The target was a putative bacterial pterin-4-alpha-carbinolamine dehydratase, with the sequence: MAADLLSVEEIDEALLTLDGWEVVDDSIRRELEFDDFMEAIDFITRIAVYAEEMDHHPEIRNVYNIVSLALTTHDAGGLTQKDFDLALKIDIEA

The starting binder was a nanobody (VHH), with the sequence: EVQLVESGGGLVQPGGSLRLSCAASGSTFSKFVLAWYRQAPGKGRELVAGITTSGATAYADSVKGRFTISRDNAKNTLYLQMNSLRPEDTAVYYCAFHYASGNRVRRPRYWGQGTLVTVSS

Residues are numbered sequentially along each chain, not by an antibody scheme. Every effect described here rests on a computed assessment of a predicted complex; neither structures nor outcomes were measured.

The site combined a helical surface of the target with a strand and nearby loops. On the helical side, binder V33, L47, A56 and A58 lay against a patch formed by target T17, Y50, L88 and I92, while binder Y37 hydrogen-bonded to target E93. The binder's third loop, CDR3, paired with the target's backbone at E33, covered L32 and F34, and formed salt bridges to E33 and E39.

## Design 1: S54→Y

The change S54→Y, in CDR2, left the modelled interface essentially unchanged. The serine had only grazed target L16 and T17, whereas the tyrosine rested against T17. The larger side chain brought no evident benefit, and the starting design was retained.

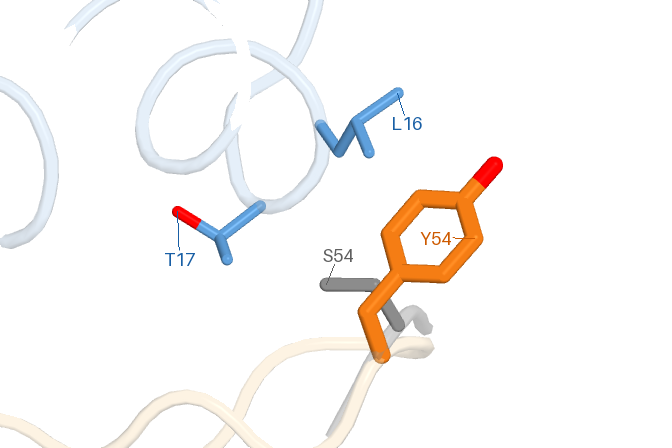
S54→Y beside target L16 and T17, with the old side chain in gray, the new one in orange and target residues in blue. Throughout, dashed lines are the polar contacts of just the one model drawn; the discussion ignores those that don't recur across predictions.

## Design 2: Y59→T

With Y59→T, also in CDR2, the modelled interface deteriorated. The tyrosine had made only marginal contact with target K89, yet the variant could not be placed reliably. So small a contact hardly explains the result; the ring may have supported the binder's own structure.

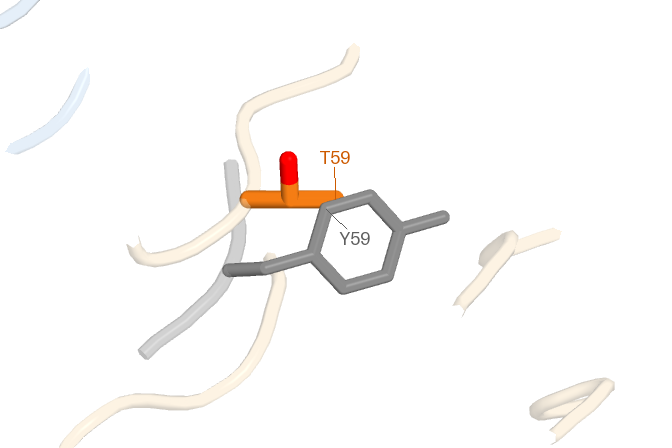
Y59→T, with no target residue near enough to be drawn.

## Design 3: A100→V

The modelled interface deteriorated sharply after A100→V in CDR3. The alanine had just reached target D19, and with valine no dependable binding arrangement emerged. Valine adds nonpolar bulk close to the backbone, but the contacts did not reveal why it was so costly here.

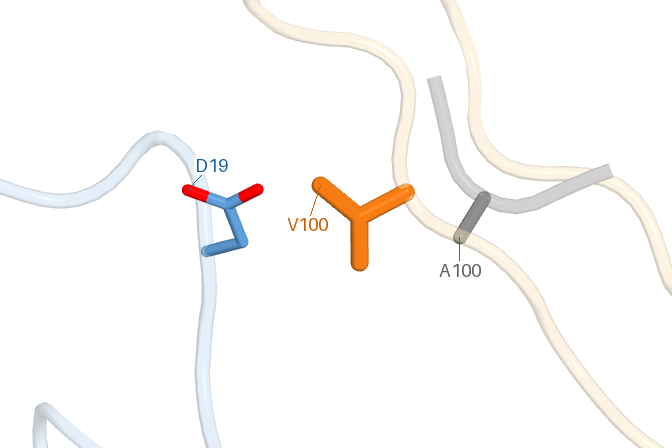
A100→V next to target D19.

## Design 4: S54→D/S101→K/G102→A

Combining S54→D/S101→K/G102→A caused a large deterioration in the modelled interface. Binder S54 had lain at the edge of target L16 and T17, while in CDR3 the backbones of S101 and G102 had hydrogen-bonded to target D19, and G102 also to R30. The variant's position was uncertain. The new charges or the loss of glycine's flexibility may have disturbed the loops, but their effects could not be separated.

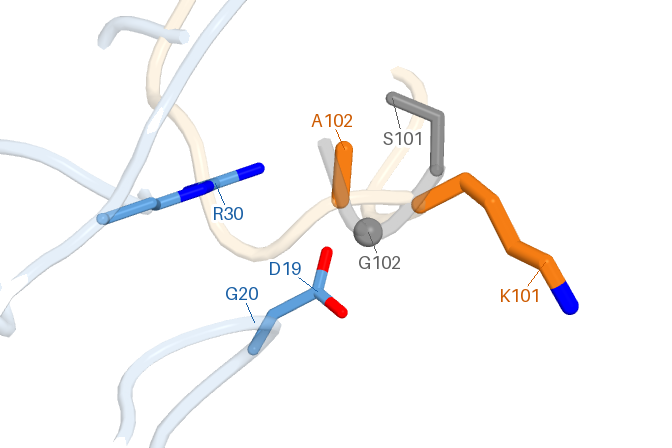
S101→K/G102→A laid onto the earlier design's pose, with target D19, G20 and R30.

## Design 5: G102→E

G102→E made no appreciable difference to the modelled interface. The glycine's backbone hydrogen bonds to target D19 and R30 disappeared, and the glutamate found no lasting partner. Binder R104, however, gained packing and a salt bridge with target E31, plus a backbone hydrogen bond with E33, which plausibly offset the loss. The change was not kept.

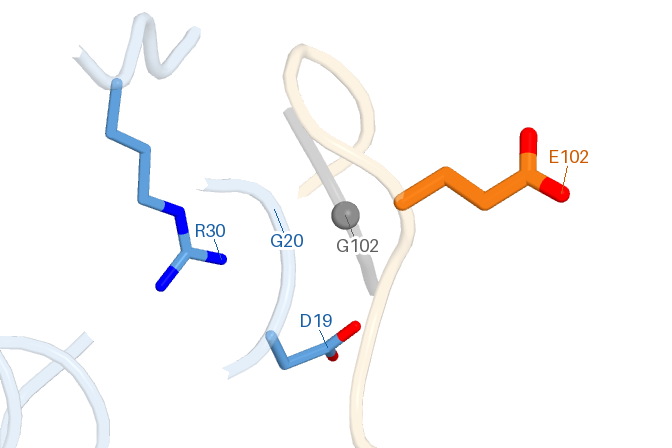
G102→E with target D19, G20 and R30.

## Design 6: G102→N/N103→Y/R107→D

Under the CDR3 changes G102→N/N103→Y/R107→D, the modelled interface deteriorated severely. Previously, G102 had bonded to target D19 and R30, N103 had paired with the backbone of target E33, and R107 had formed a salt bridge with target E39, despite lying near the target's positive R46. No convincing complex was predicted afterwards. An aspartate facing E39 could be repelled, although any of the changes might have contributed.

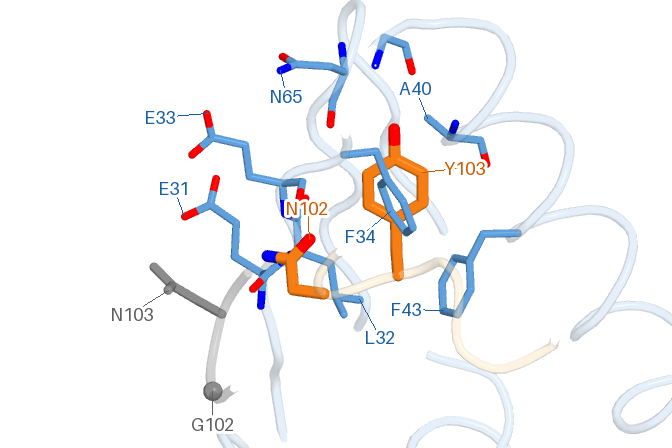
G102→N/N103→Y superimposed on the earlier pose, with target residues including E31, L32, E33 and F34.

## Design 7: R104→Y

R104→Y alone, in CDR3, made the modelled interface deteriorate greatly. The arginine had formed a salt bridge with target E33, and the variant had no well-defined placement. A neutral, bulky ring probably suited this acidic stretch of strand less well than a flexible, positive side chain.

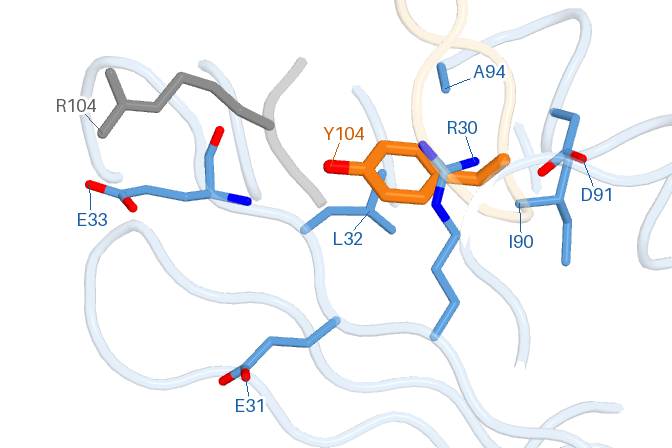
R104→Y laid onto the earlier pose, with target R30 to E33, I90, D91 and A94.

## Design 8: V33→T/G102→N/R107→K

A steep deterioration of the modelled interface followed V33→T/G102→N/R107→K. Binder V33, in CDR1, had rested on target I92, G102 had bonded to target D19 and R30, and R107 had paired with target E39. The new complex was too uncertain for its contacts to be read. Threonine brings a hydroxyl to a nonpolar contact, and lysine keeps arginine's charge with less reach, but no change was isolated.

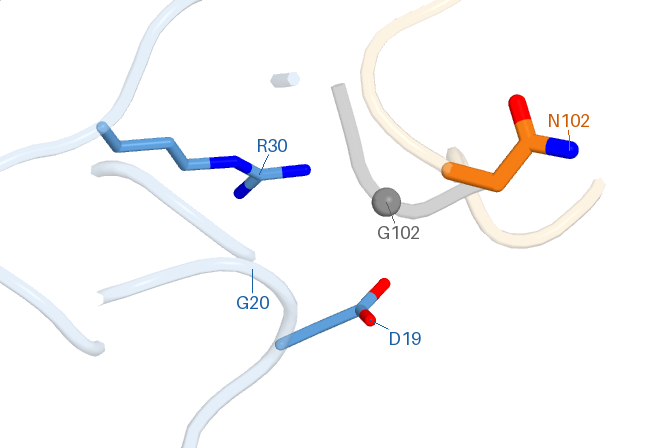
G102→N near target D19, G20 and R30.

## Design 9: G50→Y/A56→K/S101→N

The modelled interface deteriorated heavily with G50→Y/A56→K/S101→N. In CDR2, G50 had skimmed target I92 and A56 had fitted against target T17 and L88; in CDR3, the S101 backbone had bonded to target D19. The variant lacked a reliable pose. Crowding by the two much larger CDR2 side chains is one possible explanation.

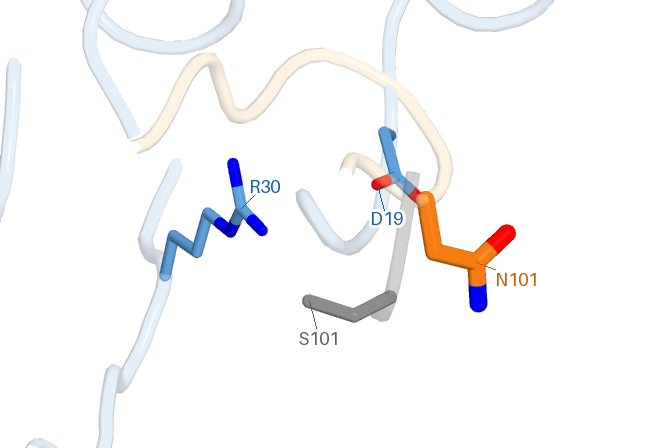
S101→N overlaid on the earlier pose, beside target D19 and R30.

## Design 10: V105→N

After V105→N in CDR3, the modelled interface held about level. The valine had covered target L32 and F34 and paired with the backbone of E33, whereas the asparagine only brushed E33. The contacts did not explain why this loss was tolerated. The starting design remained the best design so far.

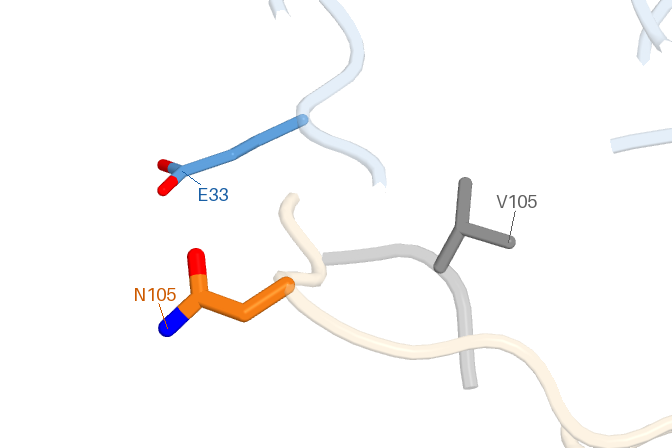
V105→N beside target E33, with the old binder laid onto the new pose.

## Design 11: I51→V/S54→G/Y59→F

The CDR2 changes I51→V/S54→G/Y59→F led the modelled interface to deteriorate. Position 51 kept its faint contact with target I92, position 54 lost its light touch on target L16 and T17, and F59 gained a backbone hydrogen bond to target K89. Each change trimmed a side chain, so together they may have loosened the loop despite the new bond.

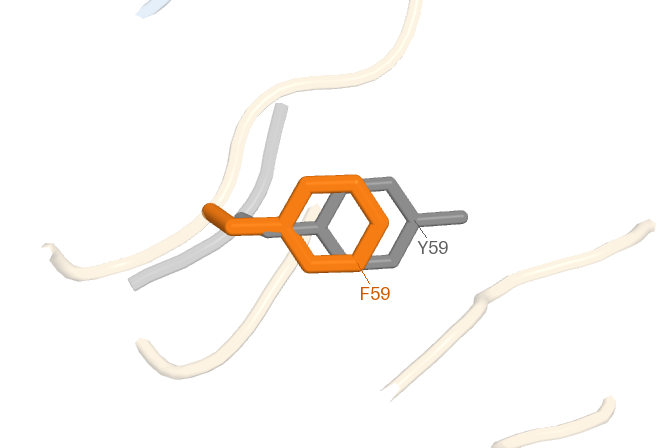
Y59→F, with no target residue close enough to appear.

## Design 12: T52→I

With T52→I in CDR2, the modelled interface improved. The threonine had only skirted target T17, L88 and I92, while the isoleucine packed against L88. Binder S54 gained packing on target T17 and a hydrogen bond to its backbone, and the binder's D61 backbone bonded to target E53, although binder A56 lost its contact with T17. A larger, wholly nonpolar side chain probably matched this hydrophobic patch better. This became the best design so far.

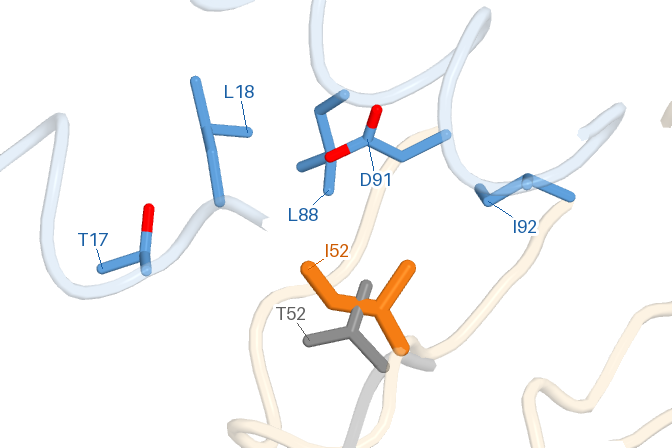
T52→I among target T17, L18, L88, D91 and I92.

## Design 13: S54→T/A100→I/R104→K

Adding S54→T/A100→I/R104→K to design 12 improved the modelled interface further. T54 preserved the serine's interactions with target T17 and also reached L18, and I100 exchanged a slight contact with target D19 for packing on L32. K104 gave up the arginine's packing and salt bridge with target E33, staying only loosely near E33 and D35. Elsewhere, binder A56 regained target T17, binder H98 and R107 gained contacts with target A94, and binder D61 lost those with target E53 and K89.

The added nonpolar packing may have outweighed the lost salt bridges, but no single change can be credited. Since isoleucine branches near the backbone just as valine does, bulk or branching alone cannot explain design 3. All three changes were carried forward.

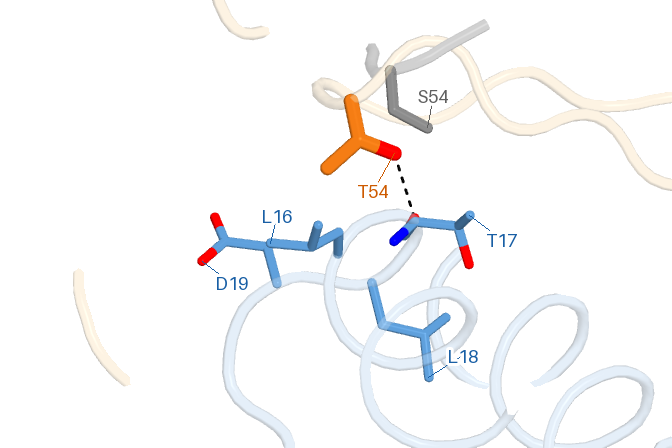
S54→T alongside target L16, T17, L18 and D19.

## Design 14: T28→L/F32→Y/L34→Q

The CDR1 changes T28→L/F32→Y/L34→Q produced an improvement in the modelled interface over design 13. None of these positions had a persistent target contact before or after, so any effect was presumably indirect, perhaps through the shape of the binder's loops. This became the best design so far.

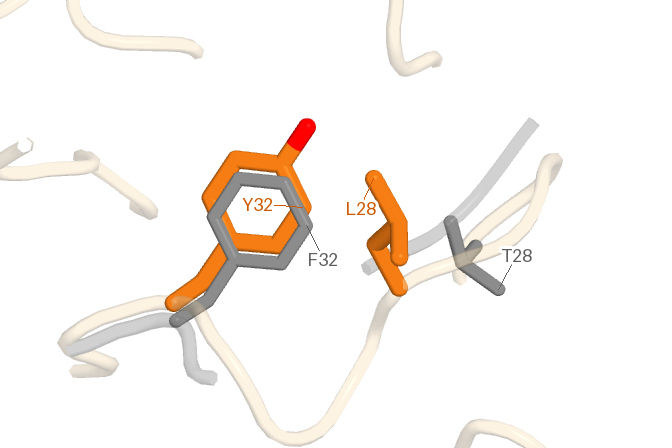
T28→L/F32→Y, with no target residue within drawing distance.

## Design 15: I52→F/Y59→H/I100→L

Relative to design 14, I52→F/Y59→H/I100→L made the modelled interface deteriorate sharply. By then, I52 had settled against target L18, L88 and I92, with I100 on target L32 and Y59 at the fringe of target K89. The variant could not be positioned with confidence. A rigid ring may have been too large at position 52, though the other changes could equally have mattered.

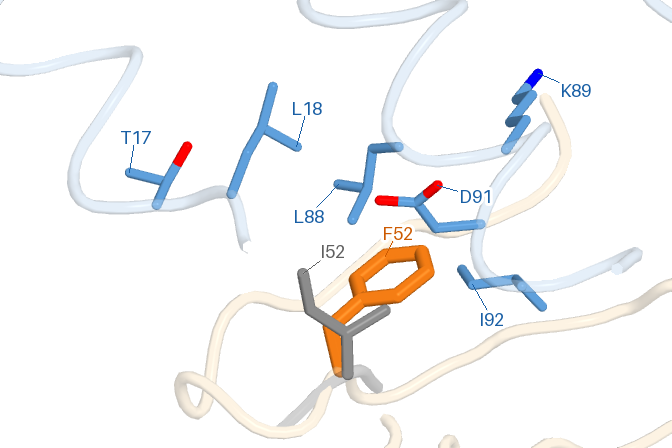
I52→F laid onto the earlier pose, with target residues including L18, L88 and I92.

## Design 16: A58→H/H98→F/N103→H

The modelled interface deteriorated greatly on introducing A58→H/H98→F/N103→H across CDR2 and CDR3. The binder adopted a different pose. Position 58 moved from target L88 to E13 and L16. Position 98, which had bonded to the backbone of target D91 and lain against I92 and A94, now met L15 and L16, and position 103 lost its backbone pairing with target E33. Extra bulk at 58 or the loss of a polar ring at 98 may have disfavored the original arrangement.

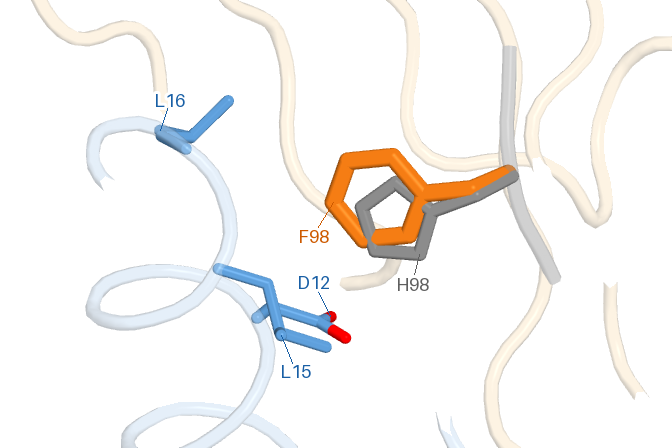
H98→F with target D12, L15 and L16, the old binder being laid onto the new pose.

## Design 17: T57→F

T57→F, in CDR2, brought a severe deterioration of the modelled interface. The threonine had scarcely met target L88, and the variant had no trustworthy placement. That contact explains little, although a large ring could have disturbed the neighbouring binder residues A56 and A58, which both lay on L88.

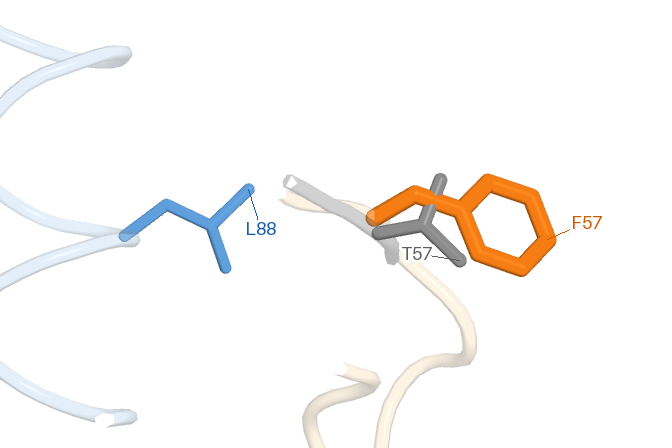
T57→F superimposed on the earlier pose, near target L88.

## Design 18: G50→P/T53→Q/A58→V

When CDR2 received G50→P/T53→Q/A58→V, the modelled interface deteriorated steeply. G50 and T53 had lightly touched target I92 and D19, respectively, and A58 had sat against target L88. The prediction no longer settled on a clear complex. Proline may have distorted the backbone, or valine crowded L88, but neither was tested alone.

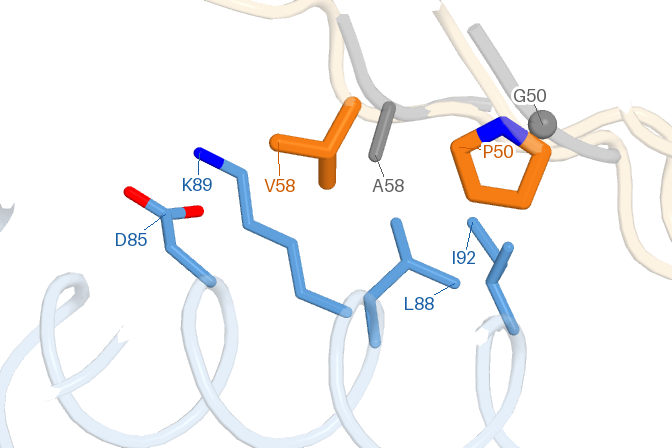
G50→P/A58→V overlaid on the earlier pose, with target D85, L88, K89 and I92.

## Design 19: I52→A

I52→A resulted in a large deterioration of the modelled interface. The isoleucine had bridged target L18, L88 and I92, and with alanine the binder's placement became uncertain. A methyl group was probably too short to span those residues, consistent with the earlier gain from threonine to isoleucine.

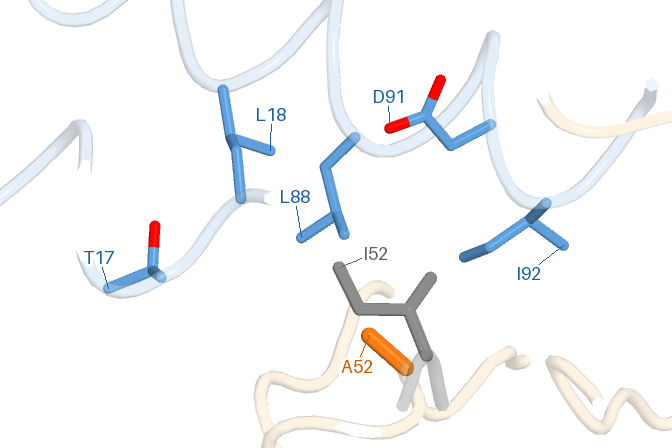
I52→A laid onto the earlier pose, among target T17, L18, L88, D91 and I92.

## The resulting binder and the target's preferences

Design 14 was the best overall, carrying T28→L/F32→Y/L34→Q/T52→I/S54→T/A100→I/R104→K. Its modelled interface was confidently predicted and greatly improved over that of the starting design.

Its sequence was: EVQLVESGGGLVQPGGSLRLSCAASGSLFSKYVQAWYRQAPGKGRELVAGIITTGATAYADSVKGRFTISRDNAKNTLYLQMNSLRPEDTAVYYCAFHYISGNKVRRPRYWGQGTLVTVSS

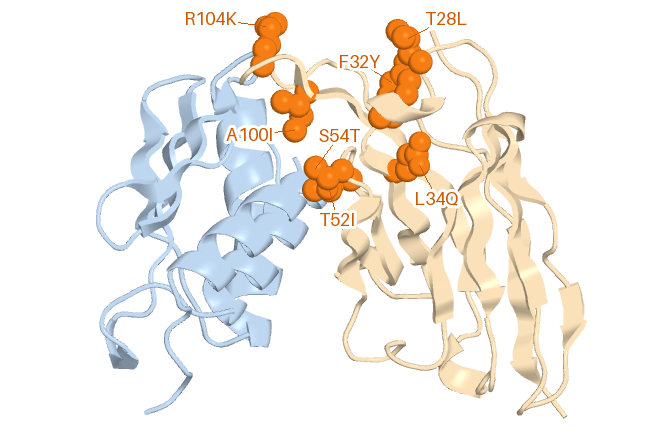
The whole final complex, with the target in pale blue, the binder in pale orange and side chains that differ from the start as orange spheres.

The predictions favored a binder that covered target L18, L88 and I92 with closely fitting nonpolar side chains. Isoleucine at binder position 52 had the clearest support, outperforming threonine and alanine in single changes. Around it, binder V33 and L47 covered target I92, the small A56 and A58 lay on target L88, and T54 met target T17 and L18. Binder Y37, H98 and R109 supplied hydrogen bonds to the target's last few residues.

Along the target's strand, the favored CDR3 paired its backbone with E33 through N103 and V105, placed the nonpolar I100 on target L32, and offered the positive R107 to target E39. Position 104 appeared to prefer arginine or lysine, even without a firm salt bridge. There was some latitude, since S54→Y, G102→E and V105→N were each tolerated in the starting design.

The predictions argued against shrinking binder I52, placing aromatic rings at 57 or 104, and introducing threonine at 59 or valine at 100. Less directly, because the evidence came from combined changes, they favored keeping binder positions 50, 56 and 58 small and retaining H98 and R107.